Student: What surface does this 67-residue minibinder cover on its target, a UBC core domain-containing protein from Pichiaceae?

The target is: MGFGSNRILKELKQFQASDSLQLIPSDDISVQYVDMKVGNNPLYPETYRLRFIIEDDYPFAPPQVQFVGPNKIPIHPHIYSNGHICLNILYDGWSPANSLRTVSLSVQSMLSGNTDGSRPEGDHQYCKSAPKNPLHSKWVFDDDSI

The starting binder is: NPEEFLRELDALVFELIELLIEGENEELFDDFFRPLSRYYRRKTGEPISPERRARYRRFLEEARRRR

The predicted pose of the binder on its target:
Amino acid sequence: MGFGSNRILKELKQFQASDSLQLIPSDDISVQYVDMKVGNNPLYPETYRLRFIIEDDYPFAPPQVQFVGPNKIPIHPHIYSNGHICLNILYDGWSPANSLRTVSLSVQSMLSGNTDGSRPEGDHQYCKSAPKNPLHSKWVFDDDSI
Amino acid sequence: NPEEFLRELDALVFELIELLIEGENEELFDDFFRPLSRYYRRKTGEPISPERRARYRRFLEEARRRR
């Protein structure tokens, strides 16, 4: 166990379940699951499961975060069909102030605000050659232009 | 801004230090400087200063005395 284990244990103890976010019990502290509902968007009627794999350098390094089965993987222009998520806070925009809960809320907000029922362009090609660890994917984020 | 970043970083690091003490894992204090330094350099372009490292070590010692 690394130095960040106490931080993740605190996060687990303090994770306040709600109607829309629920932490799923796990025997492995380094692998955590959050079930998410998106209440105000008919595109997302299901319960979706996020998997967090906690890196050794957490919270200075981001966790690996993706949607996983057997739940459906939500259709979104920034979510690939393999569950990888193109969201800046999971990569260059990561801050150690983020937590399992704040990441879950950010992803939920991304789904809640979406009206586009399509996959990213090039989804099939991406999933064919993508690394298993989404942190190794090469993303371009346009928010740097603002 | 740089001053706000440093203040927020210090607060996060102090919280992590208190968690180490609370979990009786003070020996891990030195292990976190390498990832902290990598994060700091990515955000600022400079290595974390010896003064700032010493400040965090002093905080650890002071927090240990409170227990």

Tutor: Two binder helices cover a hydrophobic patch formed by the target's loop residues Phe3, Pro59, Phe60, Pro96 and Ala97. Beside it are the target's polar Asp57, Asp92 and Ser95, and a helix bearing Asn6, Arg7 and Lys10. All structures and outcomes here are computed predictions, not measurements.

Student: The first variant changes binder Leu12 to Val and Arg38 to Leu. Leu12, in helix 1, rests against target Pro96 and Ala97; Arg38, in helix 2, forms a salt bridge with target Asp57. Does this improve binding?

Tutor: Yes, predicted binding improves, and both replacements enter the running best. Val12 keeps the same partners, while Leu38 has no lasting contact. Binder Glu8 gains target Ser95 and Ala97, and binder Val13 reaches target Phe60. The shorter valine may let helix 1 settle closer, but neither replacement can be credited alone.

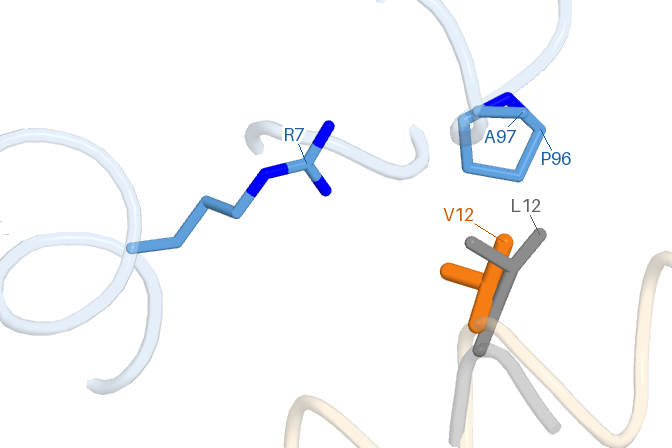
Leu12 to Val, with the old side chain gray, the new one orange, and target Arg7, Pro96 and Ala97 blue. In every panel, a dashed line is a polar contact in that particular model; the description keeps to bonds found in a majority of the models.

Student: In helix 1, Leu9 grazes target Phe60, and Leu16 lies against target Arg7, Pro59 and Phe60. Is Leu9 to Met with Leu16 to Ile an upgrade or a downgrade?

Tutor: A large predicted downgrade. Met9 meets target Pro96, but Ile16 loses target Arg7, and binder Pro35 and Tyr39 leave target Phe60. Isoleucine's branch near the backbone may fit poorly, though methionine could share the blame.

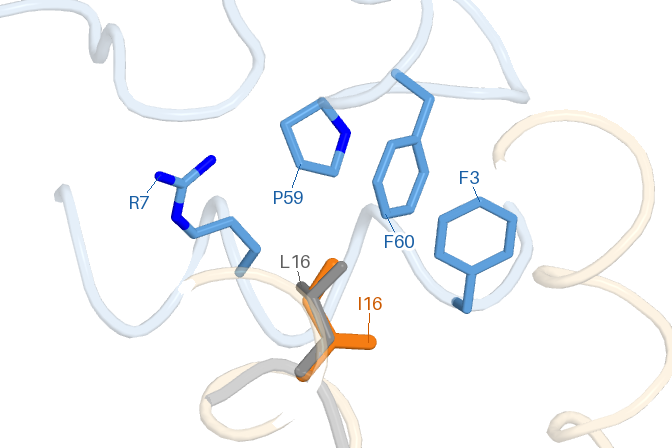
Leu16 to Ile, with target Phe3, Arg7, Pro59 and Phe60.

Student: Binder Val13 touches target Phe60, while Phe32, in helix 2, touches target Phe3 and Phe60. Does Val13 to Ile with Phe32 to Trp represent an improvement?

Tutor: No, a predicted regression. Both keep their partners, but binder Leu20 loses target Phe3 and binder Tyr39 loses target Phe60. The combined bulk may push neighbours off those rings.

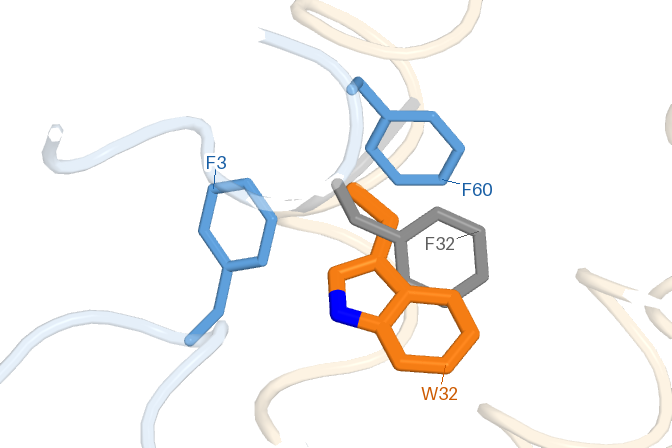
Phe32 to Trp, with target Phe3 and Phe60.

Student: Binder Leu16 and Leu36 meet target Phe60 from different helices. With Leu16 to Ala and Leu36 to Ile, would binding suffer?

Tutor: Yes, predicted binding would suffer badly. Both still touch that ring, but Ala16 misses target Arg7 and Pro59, and binder Phe32 and Tyr39 lose target Phe60. Together the replacements probably hollow out the hydrophobic centre.

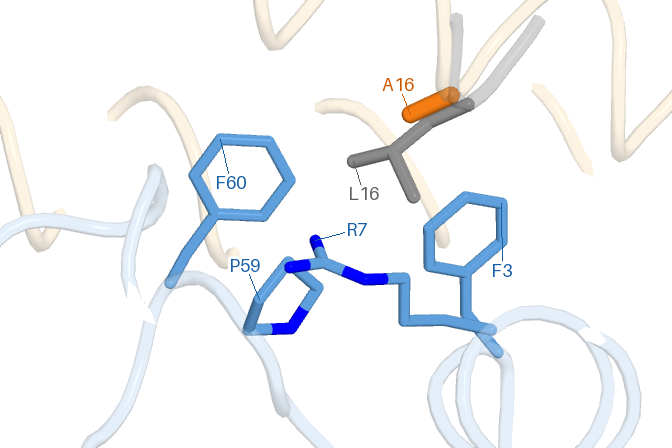
Leu16 to Ala, with target Phe3, Arg7, Pro59 and Phe60.

Student: Binder Glu8 hydrogen-bonds to target Ser95 and touches Ala97; Tyr39, in helix 2, lies against target Phe60, Ser95 and Pro96. Would you expect Glu8 to Asn with Tyr39 to Asn to loosen the hold?

Tutor: Yes, the modelled hold loosens greatly. No reliable bound arrangement emerges, so there are no new contacts to interpret. Losing the aromatic ring is a plausible cause, but this pair alone cannot establish it.

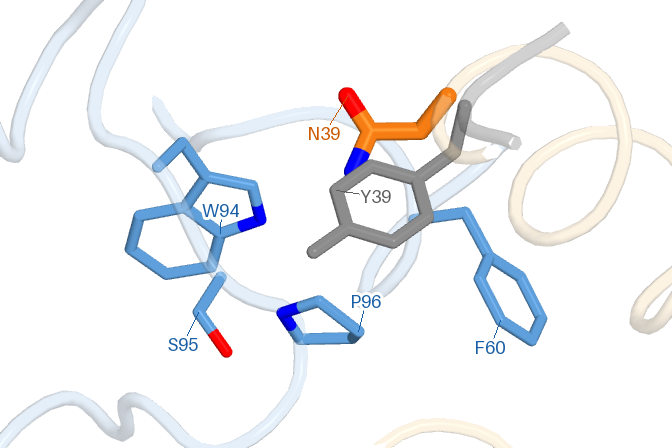
Tyr39 to Asn, overlaid on the earlier design's pose, with target Phe60, Trp94, Ser95 and Pro96.

Student: Does binder Tyr39 to Trp, changing the ring that meets target Phe60, Ser95 and Pro96, improve binding?

Tutor: No, it makes predicted binding worse. Trp39 keeps target Pro96 and hydrogen-bonds to the backbone of target Trp94, but loses target Phe60, as does binder Val13. The larger ring seems to trade away packing that a hydrogen bond cannot repay.

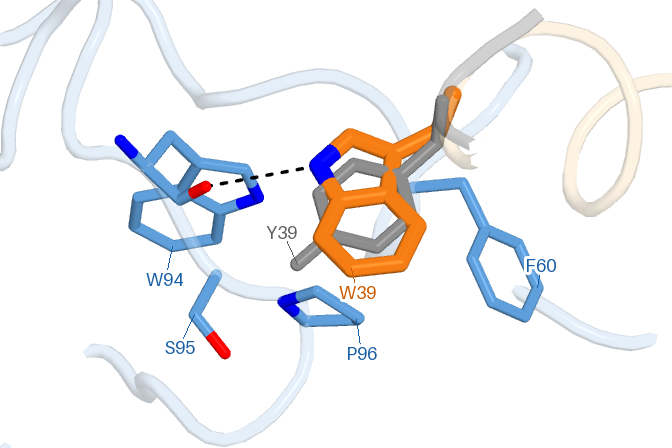
Tyr39 to Trp, with target Phe60, Trp94, Ser95 and Pro96.

Student: Binder Val12 sits against target Pro96 and Ala97. Is Val12 to Gly an upgrade or a downgrade?

Tutor: A steep downgrade in the prediction. Gly12 makes no consistent contact. Glycine offers no side chain to cover that nonpolar loop, and its flexibility may also weaken the helix.

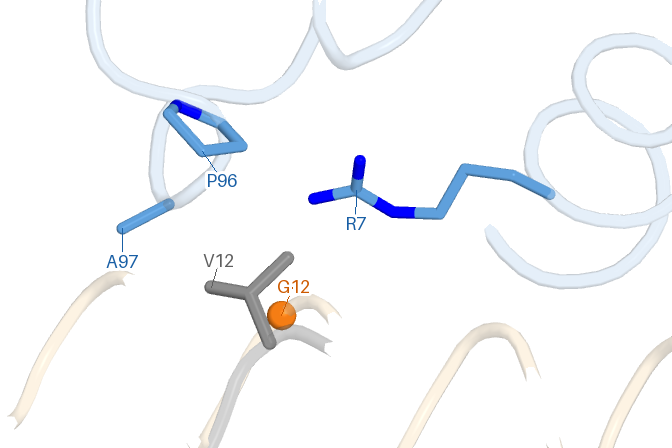
Val12 to Gly, with target Arg7, Pro96 and Ala97.

Student: Back at the binder tyrosine touching target Phe60, Ser95 and Pro96, does Tyr39 to Ser represent an improvement?

Tutor: No, a severe computed regression. The binder cannot be placed on the target with any certainty. A small polar side chain presumably cannot span the surface that tyrosine covers, even though it keeps a hydroxyl.

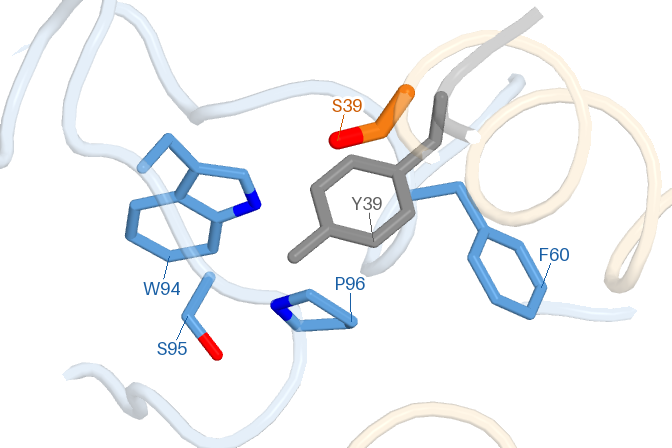
Tyr39 to Ser, overlaid on the earlier design's pose, with target Phe60, Trp94, Ser95 and Pro96.

Student: If binder Glu8 to Asn were made alone, at the contact with target Ser95 and Ala97, would binding suffer?

Tutor: No, it is predicted to hold steady, and the running best stays. Asn8 loses both contacts, so they appear dispensable. That points to Tyr39 to Asn as the damaging half of the earlier pair.

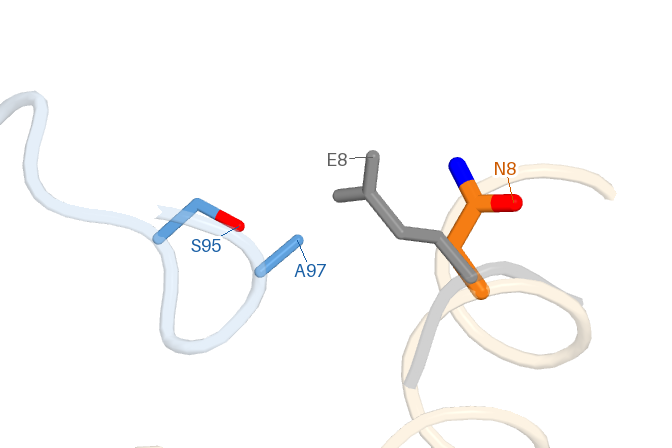
Glu8 to Asn, with target Ser95 and Ala97.

Student: Binder Leu36 touches target Phe60. Would you expect Leu36 to Phe to loosen the hold?

Tutor: Yes, the predicted hold loosens. Phe36 keeps that contact, but binder Val13 loses it, and binder Glu8 leaves target Ser95 and Ala97. An extra ring may crowd the site and displace helix 1.

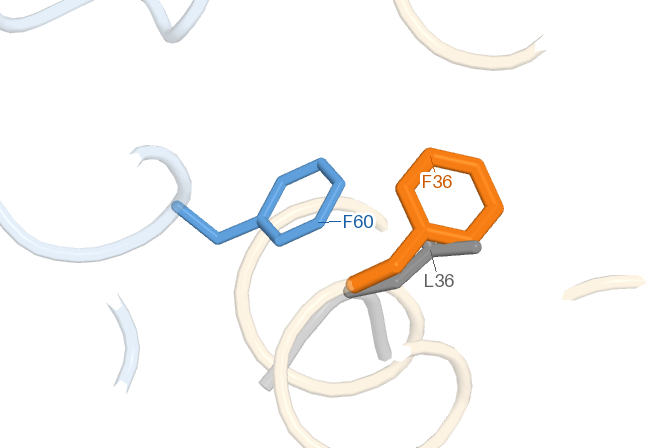
Leu36 to Phe, with target Phe60.

Student: Leu19, in binder helix 1, lies along target Asn6, Arg7 and Lys10. Does Leu19 to Phe improve binding?

Tutor: No, computed binding is far worse. Phe19 loses target Asn6, and the salt bridge to target Lys10 passes from binder Glu15 to Glu22. The rigid ring probably disturbs how the helices meet.

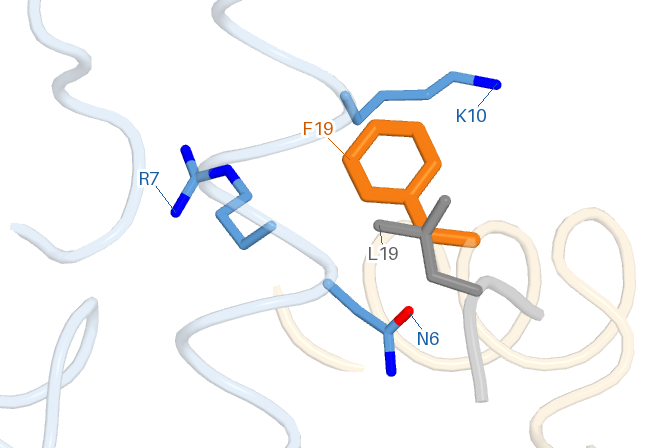
Leu19 to Phe, with target Asn6, Arg7 and Lys10.

Student: Against those same three target residues, is binder Leu19 to Pro an upgrade or a downgrade?

Tutor: A predicted downgrade. Pro19 retains only target Asn6, and binder Val13 and Leu20 lose target Phe60 and Phe3, respectively. Proline has less reach and may distort helix 1.

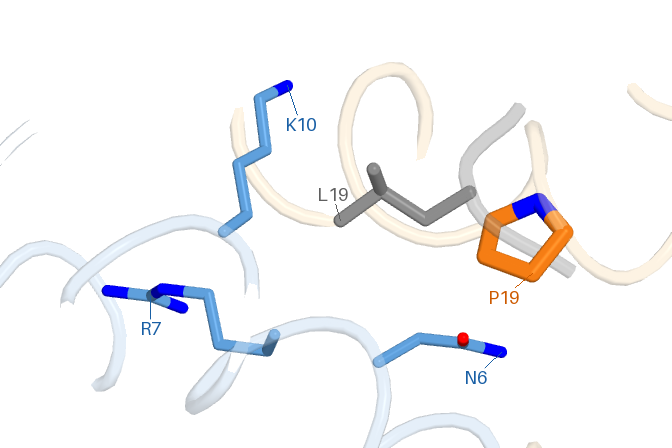
Leu19 to Pro, with target Asn6, Arg7 and Lys10.

Student: And binder Leu19 to Arg, again facing target Asn6, Arg7 and Lys10: does that represent an improvement?

Tutor: No, a large modelled regression. Arg19 touches only target Lys10, and its positive charge is probably unwelcome beside target Arg7 and Lys10. All three replacements suggest that leucine's shape suits the carbon-rich parts of these polar side chains.

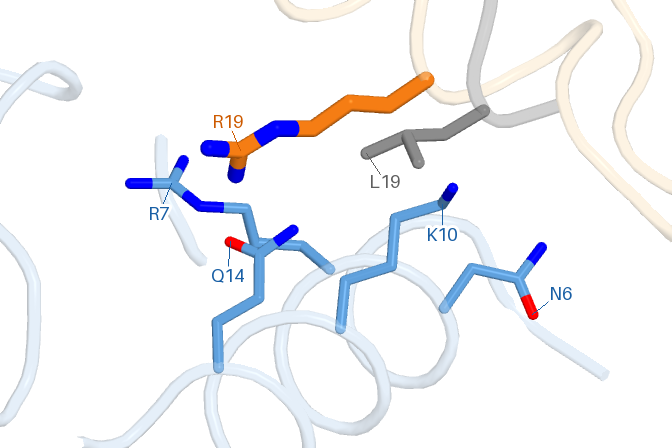
Leu19 to Arg, with target Asn6, Arg7, Lys10 and Gln14.

Student: Binder Phe32 contacts target Phe3 and Phe60. If Phe32 to Met were made, would binding suffer?

Tutor: No, predicted binding would actually improve, and this becomes the running best. Met32 keeps both partners, and binder Leu19 regains a backbone hydrogen bond to target Asn6 present in the starting design. Flexible methionine may fit these rings more easily than phenylalanine or tryptophan does.

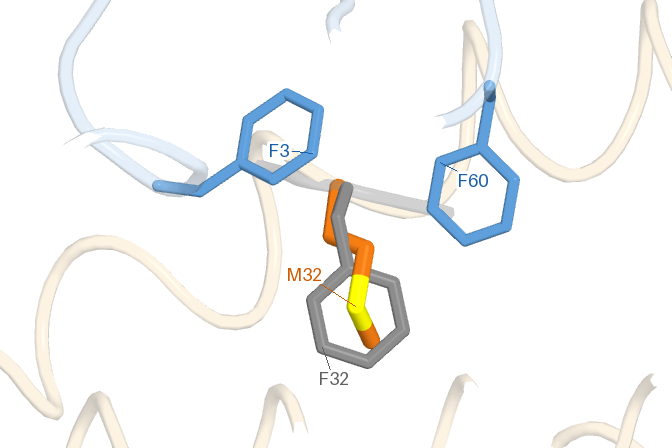
Phe32 to Met, with target Phe3 and Phe60.

Student: With Met32 in the binder, Val12 still meets target Pro96 and Ala97. Would you expect Val12 to Gly to loosen the hold now?

Tutor: Yes, the computed hold again loosens sharply. Gly12 has no stable partner, and binder Glu8 loses its contacts too. Both backgrounds appear to need a side chain here.

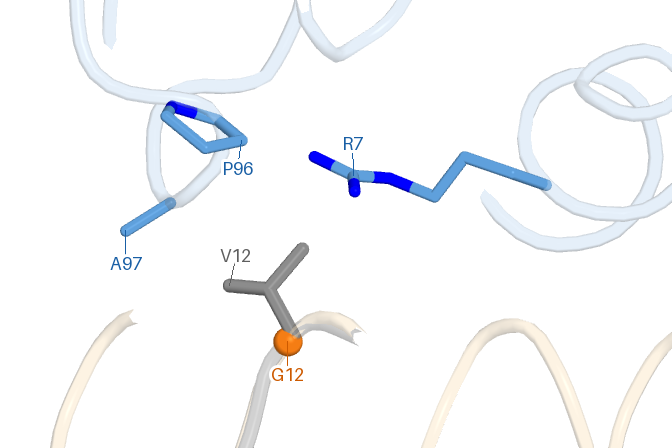
Val12 to Gly, with target Arg7, Pro96 and Ala97.

Student: Binder Leu16 contacts target Arg7, Pro59 and Phe60, while Gly23, further along helix 1, just brushes target Asn6. Does Leu16 to Ala with Gly23 to Ala improve binding?

Tutor: No, it worsens predicted binding. Ala23 remains marginal, Ala16 has no persistent contact, and binder Pro35 and Tyr39 lose target Phe60. A cavity at position 16 would fit both variants containing Ala16, although neither isolates it.

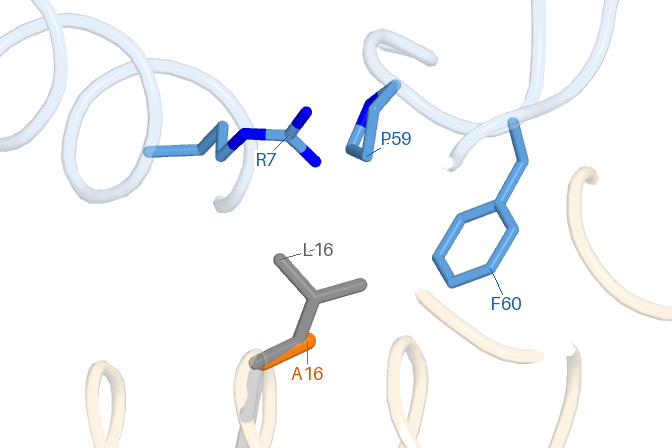
Leu16 to Ala, with target Arg7, Pro59 and Phe60.

Student: Asn25, in binder helix 2, hydrogen-bonds to target Asn6. Is Asn25 to Asp an upgrade or a downgrade?

Tutor: Neither; the prediction is a sideways move, so Asn25 stays. Asp25 keeps the bond, probably because it is similar in size and can also accept a hydrogen bond.

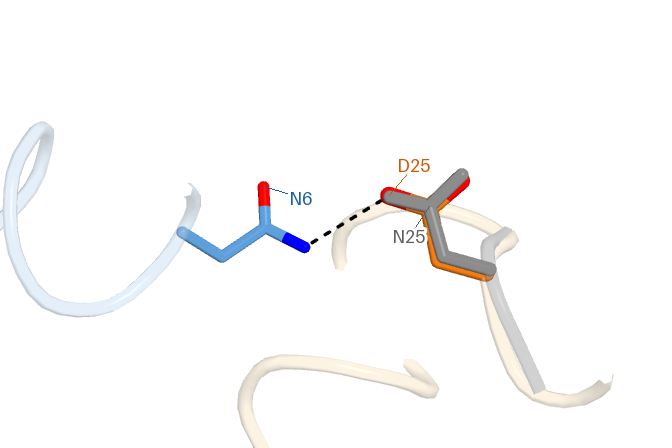
Asn25 to Asp, with target Asn6.

Student: Binder Glu8 still engages target Ser95 and Ala97. Does Glu8 to Val represent an improvement?

Tutor: No; predicted binding is neither better nor worse, and Glu8 stays. Val8 only skims those residues. As with asparagine, losing the hydrogen bond seems cheap, perhaps because water can substitute.

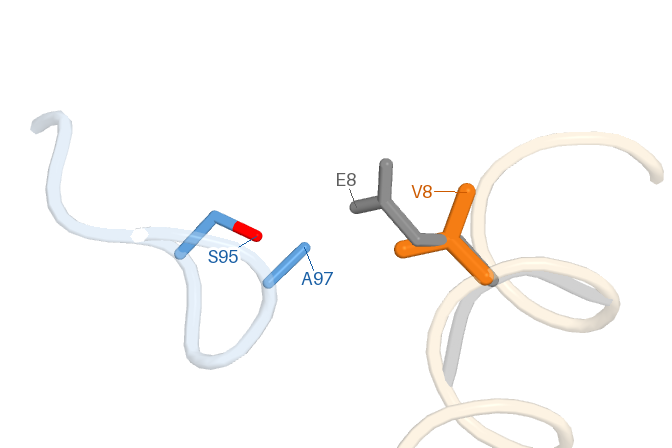
Glu8 to Val, with target Ser95 and Ala97.

Student: Which design is best overall?

Tutor: The one carrying Leu12 to Val, Phe32 to Met and Arg38 to Leu. It is predicted to bind far better than the start, with a confidently modelled interface.

Its sequence is: NPEEFLRELDAVVFELIELLIEGENEELFDDMFRPLSLYYRRKTGEPISPERRARYRRFLEEARRRR

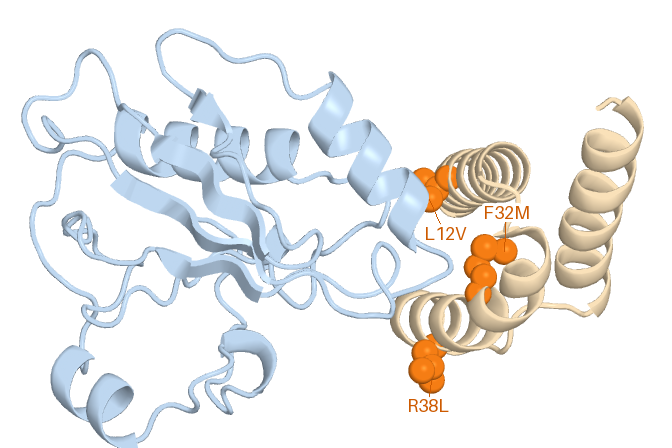
The final complex, with the target pale blue, the binder pale orange, and side chains that differ from the start as orange spheres.

Student: What does this target want from a binder?

Tutor: The predictions favor closely fitted hydrophobic side chains around target Phe3, Phe60 and Pro96. On binder helix 1, that means valine at 12 against target Pro96 and Ala97, leucine at 19 along the target helix, and probably leucine at 16, whose evidence comes from paired replacements. On helix 2, they favor flexible methionine at 32, leucine at 36, and tyrosine at 39 spanning target Phe60 and Pro96.

The polar contacts at binder positions 8 and 25 look more forgiving: the former tolerates asparagine or valine, the latter aspartate. The predictions argue against shrinking binder positions 12, 39 and probably 16, against phenylalanine at 19 or 36 and tryptophan at 39, and against proline or arginine at 19.